Mutating a minibinder against a DUF5655 domain-containing protein

The starting design is a 64-residue minibinder that lays its first helix across the strands of a DUF5655 domain-containing protein from Taibaiella, with its second helix adding contacts alongside. All structures and binding outcomes here are computed, not measured.

Target: MQNNVTDTALIDAFKAGKSSHSLALFDHLLNICGSIGGTRLYPTKTMIGIGKGDKATVWITQIGKNFVHIVLPFSQAYTDNLCFQKIAQVPGQLQYNHHLRIFNNADLNEEIRHFLRLALDTTPASG

Starting binder: MTKEELEAQIFIDIISKLEMILWKLADENPGLSKNTKAYKELEKIFNKIALSIYKKVVEELEKQ

This is the structural model for those sequences.
Amino acid sequence: MQNNVTDTALIDAFKAGKSSHSLALFDHLLNICGSIGGTRLYPTKTMIGIGKGDKATVWITQIGKNFVHIVLPFSQAYTDNLCFQKIAQVPGQLQYNHHLRIFNNADLNEEIRHFLRLALDTTPASG
Amino acid sequence: MTKEELEAQIFIDIISKLEMILWKLADENPGLSKNTKAYKELEKIFNKIALSIYKKVVEELEKQ
């Protein structure tokens, strides 16, 4: 299967019609993830994954009106961090999906950058 | 992609789709804002729906 043409079309469709503010947030998020190193995109029809190596370990599930929605899968639940709006365990797996939204570049603060680094530098808890 | 990885990705997708609906309802209706009892009750309903959908999808995939 070829990833080059289909991936571009999926990414373009995900970005189509979005506000300049939200697209700038999306680009800023990608730049931060890229600065952690060695990342590639894993687009689907509905979401864009980001990861180092063979798997996505950060998910962008929506470019909204004035926000970007992010999901971070970890092997434990970080219930003490107020930045996460929802934590949902995959049934039967040791995987906790941490949901958050960013509305401005400043929301990608030291705490969120820490969790992005943790997600990108850690093997995903897919099993 | 492992079976477990595929299932986890499916769950992310299901939850994200349902949360888009719930959060839009909360954004548009102050009586359903995130801090209300009504929102928390709706979230429980949405979680049950997500689990039911996920379970059925996994069952159908296992028939392959």

On the binder's helix 1, A8 and F11 meet target V90, I12 sits among target M47, W59 and V71, and W23 rests against target H69, Q85 and R101. From helix 2, E43 and N47 reach target K86, and Y54 lies against target P91. Mutations always refer to the binder. Each variant is built on and compared with the reference, the best design so far.

The first variant combines I12L on helix 1 with N47D on helix 2, and predicted binding is improved. Leucine keeps target M47, W59 and V71 while trading N97 for T61. Aspartate turns a hydrogen bond with target K86 into a salt bridge. Either fit or charge pairing could be responsible, and both mutations enter the reference.

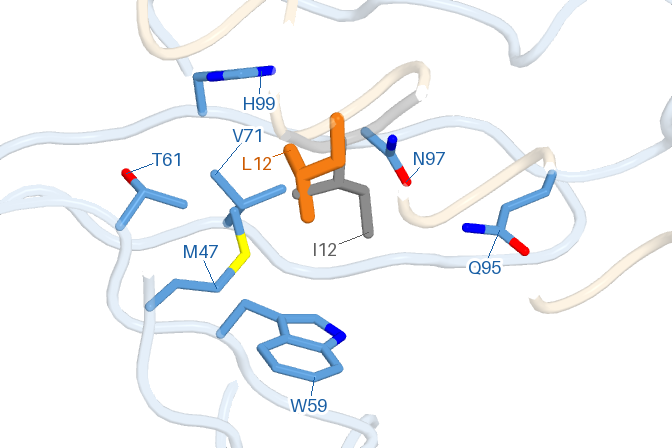
I12L is shown with target M47, W59, T61 and V71, the old side chain gray, the new one orange and the target blue. The close-ups each come from a single predicted structure, whose polar contacts are dashed; a bond that most other predictions lack is treated as absent in the text.

E4Y, near the start of helix 1, leaves predicted binding unchanged. Both side chains lie against target Q93, and the hydrogen bond to it uses the binder's backbone, which tyrosine supplies equally well. The reference keeps E4.

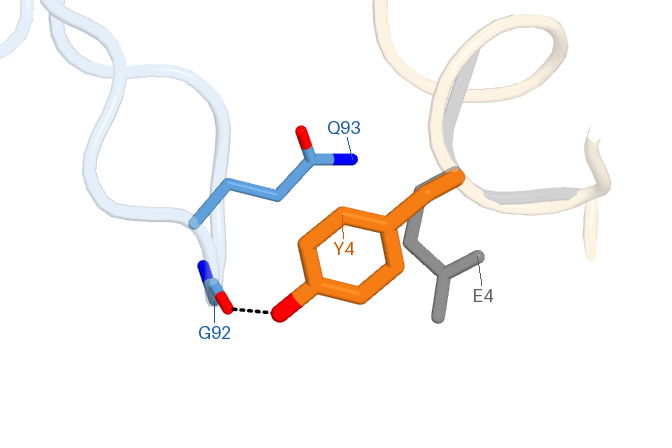
E4Y is shown beside target G92 and Q93.

With M20E on helix 1, predicted affinity rises. Both residues contact target Q62, so the contacts offer no clear explanation, though a polar side chain may suit this polar neighbor better. E20 is carried forward.

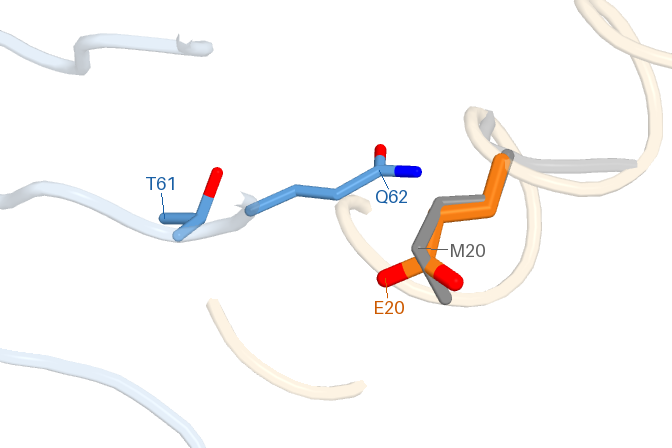
M20E is shown with target T61 and Q62.

Pairing A8G with D13S on helix 1 greatly reduces predicted binding. Glycine removes the methyl group that rested on target V90, and serine loses the hydrogen bond to target T46. Binder W23 and K34 also lose contacts with target Q85. Glycine may loosen the helix too, but the two mutations' effects cannot be separated.

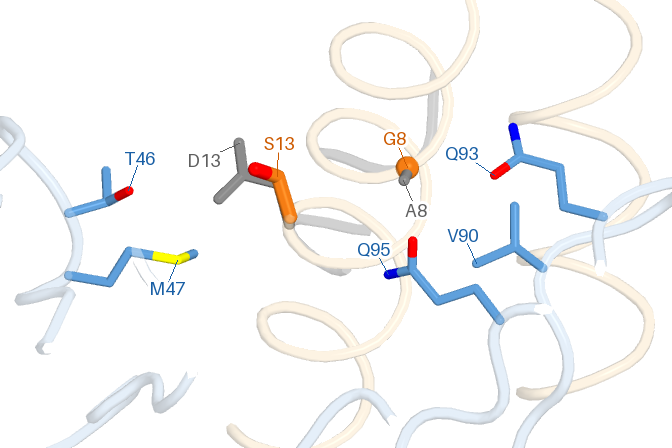
A8G and D13S are shown with target T46, M47 and V90.

A26S on helix 1 makes no appreciable difference to predicted affinity. Neither residue steadily touches the target, and the loss of packing between binder E5 and target K55 appears to cost little. Alanine stays.

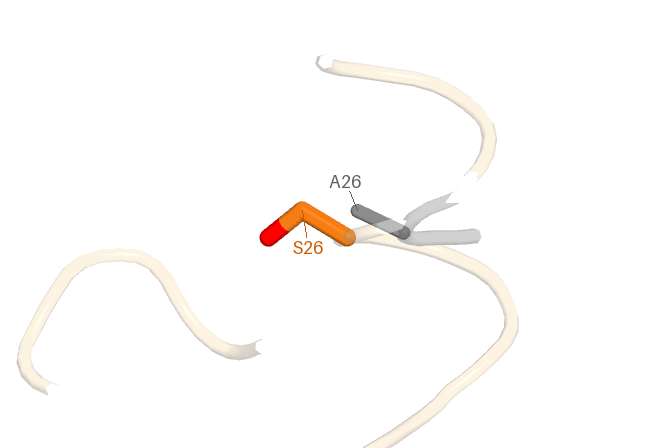
A26S is shown with no target residue close enough to draw.

Predicted affinity falls with E4L and Q9N on helix 1. Leucine preserves the contacts with target Q93 but loses target G127. Asparagine, one carbon shorter than glutamine, only grazes target W59. Lost reach toward that ring is a plausible cause, although neither mutation is tested alone.

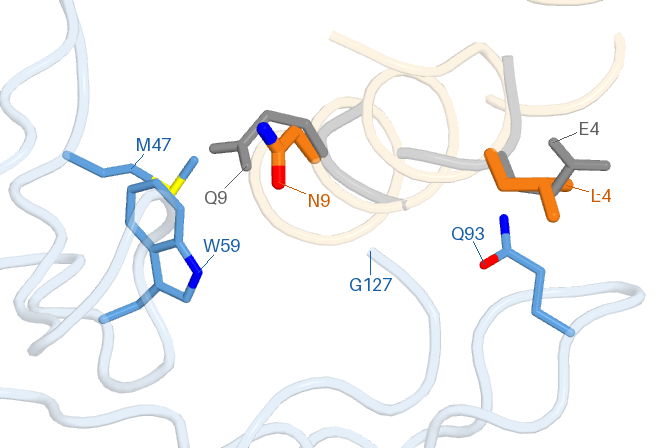
E4L and Q9N are shown with target W59, Q93 and G127.

E20Q on helix 1 and D47E on helix 2 together reduce predicted binding. Glutamine stays against target Q62 and adds a hydrogen bond to the backbone of target T61. However, target K86 loses its salt bridges to binder positions 43 and 47, along with packing from binder I15. Glutamate has aspartate's charge, but its extra length may misplace it.

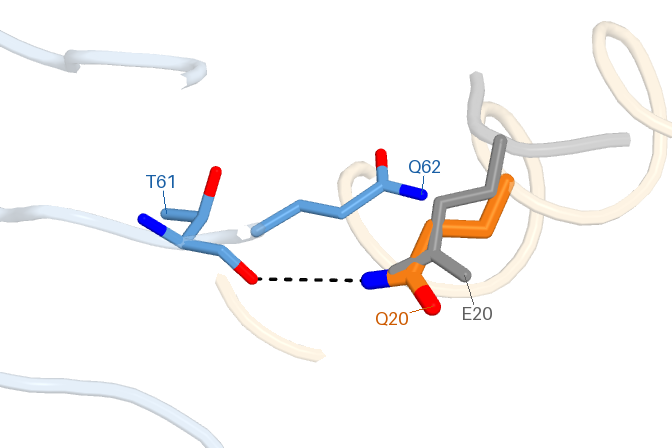
E20Q is shown beside target T61 and Q62.

The next variant carries F11Y and E19L on helix 1, and predicted binding is improved. Tyrosine keeps an aromatic ring against target V90 and P91. Leucine replaces a hydrogen bond to target H99 with packing and still touches target K86, whose long hydrocarbon stem can suit a nonpolar partner. Elsewhere, binder D27 gains a salt bridge with target R101, and binder K34 shifts its hydrogen bond to the backbone of target Q85. The credit belongs to the pair, and both join the reference.

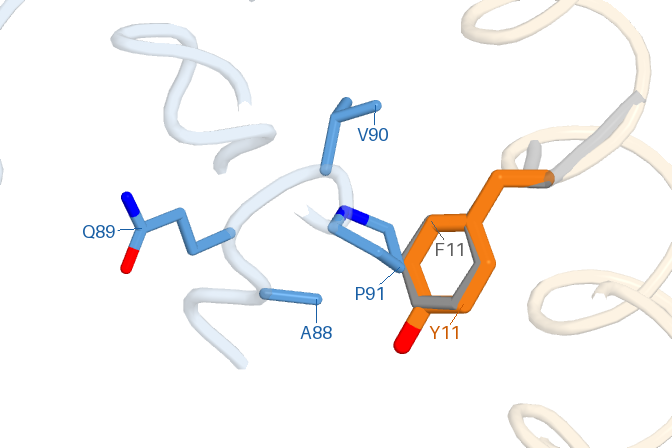
F11Y is shown with target A88, Q89, V90 and P91.

Predicted binding is unchanged by E41D on helix 2. The charge is conserved and neither residue holds a target contact, so the interface probably feels little difference. The reference keeps E41.

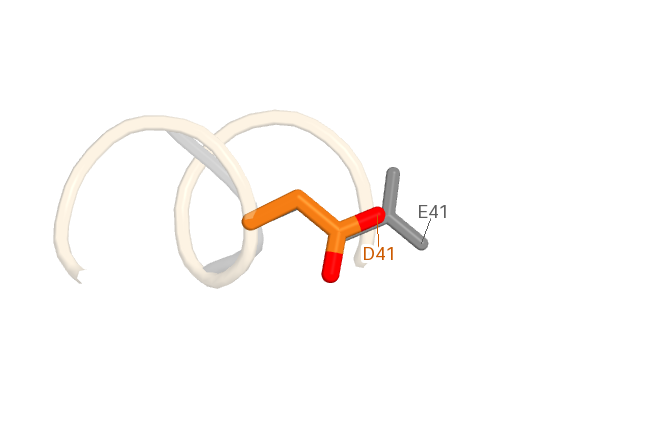
E41D is shown with no target residue within drawing range.

E7D on helix 1, together with K34P in the connecting loop, leaves predicted affinity about level. Either acid at position 7 only brushes target Q93. Proline gives up lysine's packing and hydrogen bond with target Q85, suggesting that these contacts are dispensable. Neither mutation is kept.

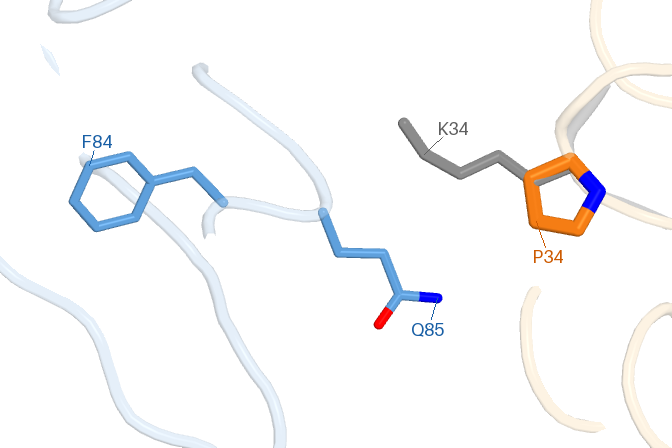
K34P is shown near target F84 and Q85.

With Y54Q on helix 2, predicted affinity falls sharply. Tyrosine lies against target P91, whereas glutamine finds no lasting contact, and the bridge from binder D27 to target R101 also disappears. Aromatic faces pack well on proline rings, and this lone mutation suggests that the pairing matters here, perhaps by steadying the binder's position.

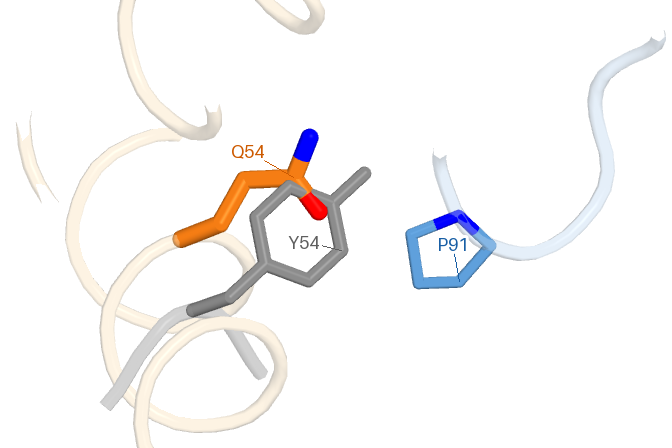
Y54Q is shown beside target P91.

L18F on helix 1 leaves predicted binding unchanged. Neither side chain engages the target directly, and a new contact between neighboring binder L19 and target H69 brings no evident benefit. L18 remains.

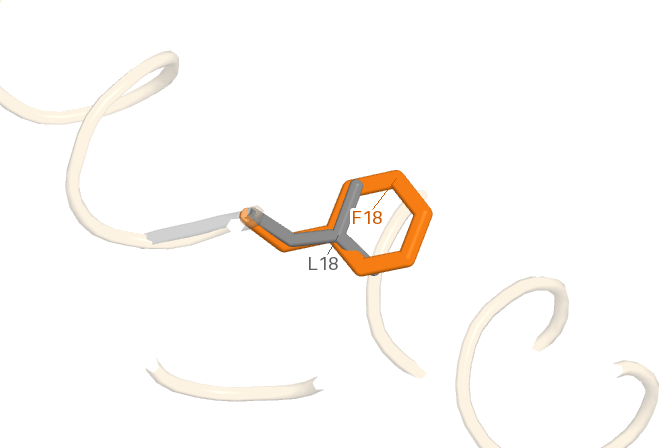
L18F is shown with no target residue near enough to include.

When L12Y on helix 1 accompanies E43Q on helix 2, predicted binding is greatly reduced. Tyrosine leaves target W59 and V71 for T61 and H99, while binder Q9 loses target W59 and binder D13 loses target T46. The larger, more polar side chain may fit this hydrophobic patch poorly. E43Q also removes a salt bridge to target K86, so either mutation could account for the drop.

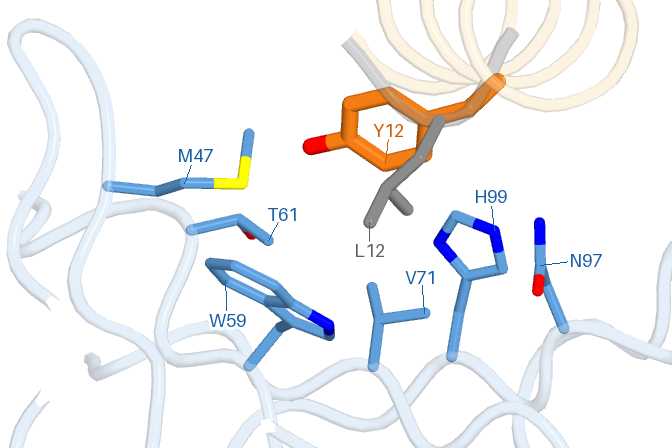
L12Y is shown among target M47, W59, T61, V71 and H99.

Q9I on helix 1 with K34P in the loop holds predicted affinity steady. Isoleucine maintains packing against target W59, suggesting that position 9 does not need an amide. Proline again gives up target Q85 without evident cost. The reference stays as it is.

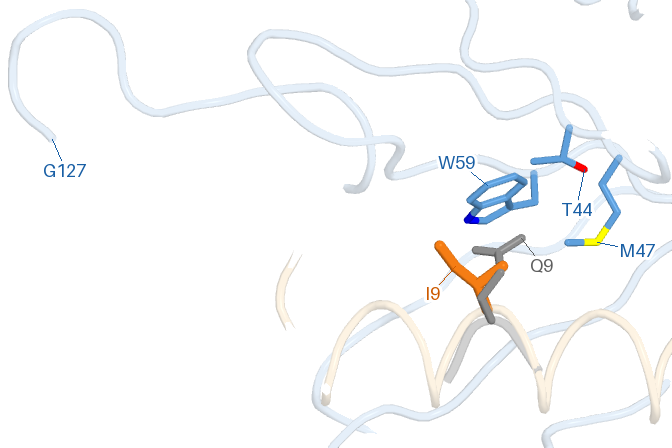
Q9I is shown with target T44, M47 and W59.

Combining L12F and E20A on helix 1 reduces predicted binding. Phenylalanine retains leucine's partners and adds target T61, but binder Q9 and D13 lose packing against target W59 and T46, respectively. Alanine scarcely reaches target Q62. Crowding at position 12, lost reach at position 20, or both could explain the result.

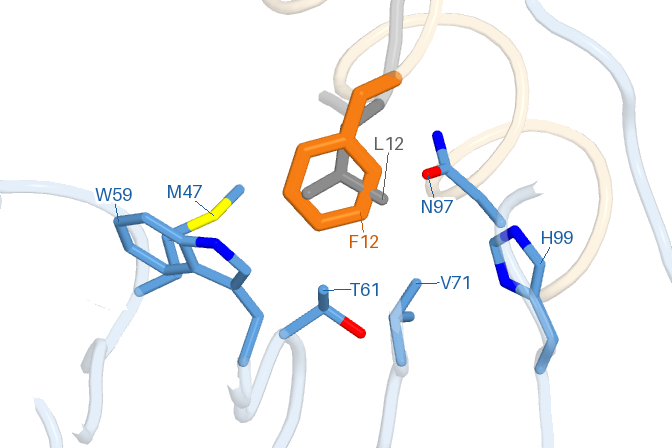
L12F is shown among target M47, W59, T61 and V71.

After K34H in the loop, predicted binding is unchanged. Histidine loses the contacts with target Q85, and with no accompanying mutation this is cleaner evidence that they contribute little. The reference keeps lysine.

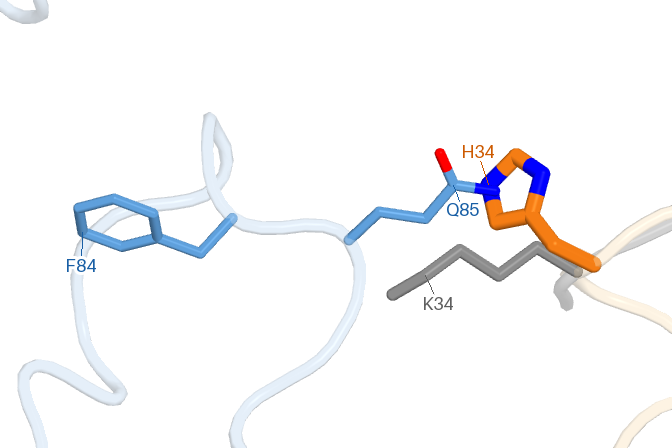
K34H is shown near target F84 and Q85.

Q9R and E20Q on helix 1 leave predicted affinity about the same, and neither is kept. Arginine retains target W59 and adds T44 and M47, while glutamine stays on target Q62 and hydrogen bonds to target H69. This tolerance points toward D47E as the cause of the earlier decline with E20Q, unless arginine is compensating here.

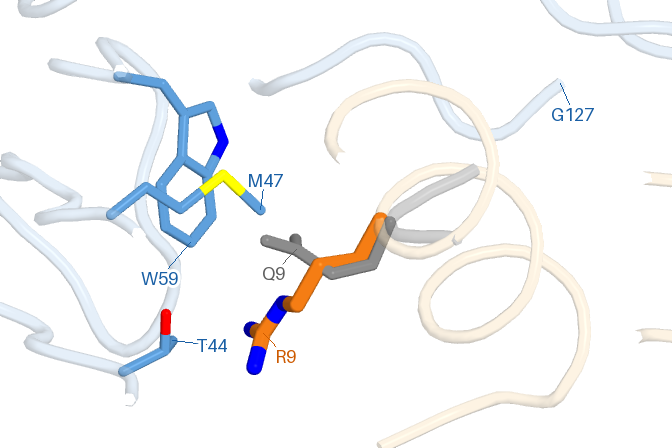
Q9R is shown with target T44, M47 and W59.

The best design overall carries F11Y, I12L, E19L, M20E and N47D. Its predicted binding is greatly improved over the start, and its interface is modelled with confidence.

Final binder: MTKEELEAQIYLDIISKLLEILWKLADENPGLSKNTKAYKELEKIFDKIALSIYKKVVEELEKQ

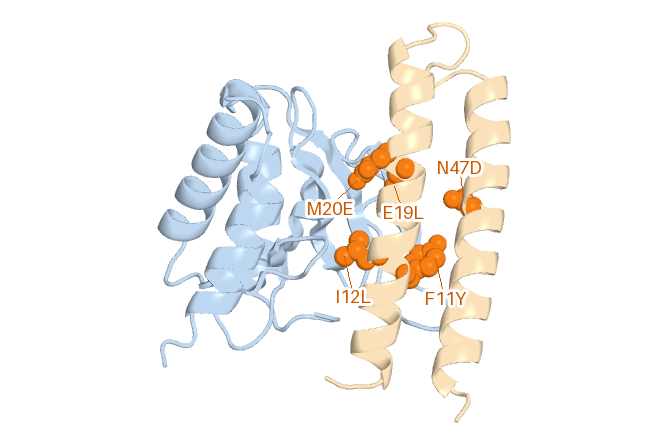
The final complex shows the target in pale blue and the binder in pale orange, with side chains that differ from the start as orange spheres.

The predictions favor a binder with closely fitted nonpolar side chains along helix 1: leucine at 12 against target M47, W59 and V71, leucine at 19 against target K86 and H99, and alanine at 8 and an aromatic ring at 11 near target V90. Position 9 accepts varied chemistry when it still packs against target W59. Binder W23 is also part of the interface, though it is never varied.

Around that core, the predictions favor aspartate at 13 for target T46, glutamate or perhaps glutamine at 20 for target Q62, and binder E43 and D47 for the positive charge of target K86. The clearest single-mutation evidence supports glutamate over methionine at 20 and tyrosine at 54 against target P91, while most other preferences rest on paired mutations. The substitutions tried at 7, 18, 26, 34 and 41 matter little. The predictions argue against glycine at 8, aromatic bulk at 12, shorter side chains at 9, 13 or 20, neutralizing 43, lengthening 47 and removing the ring at 54.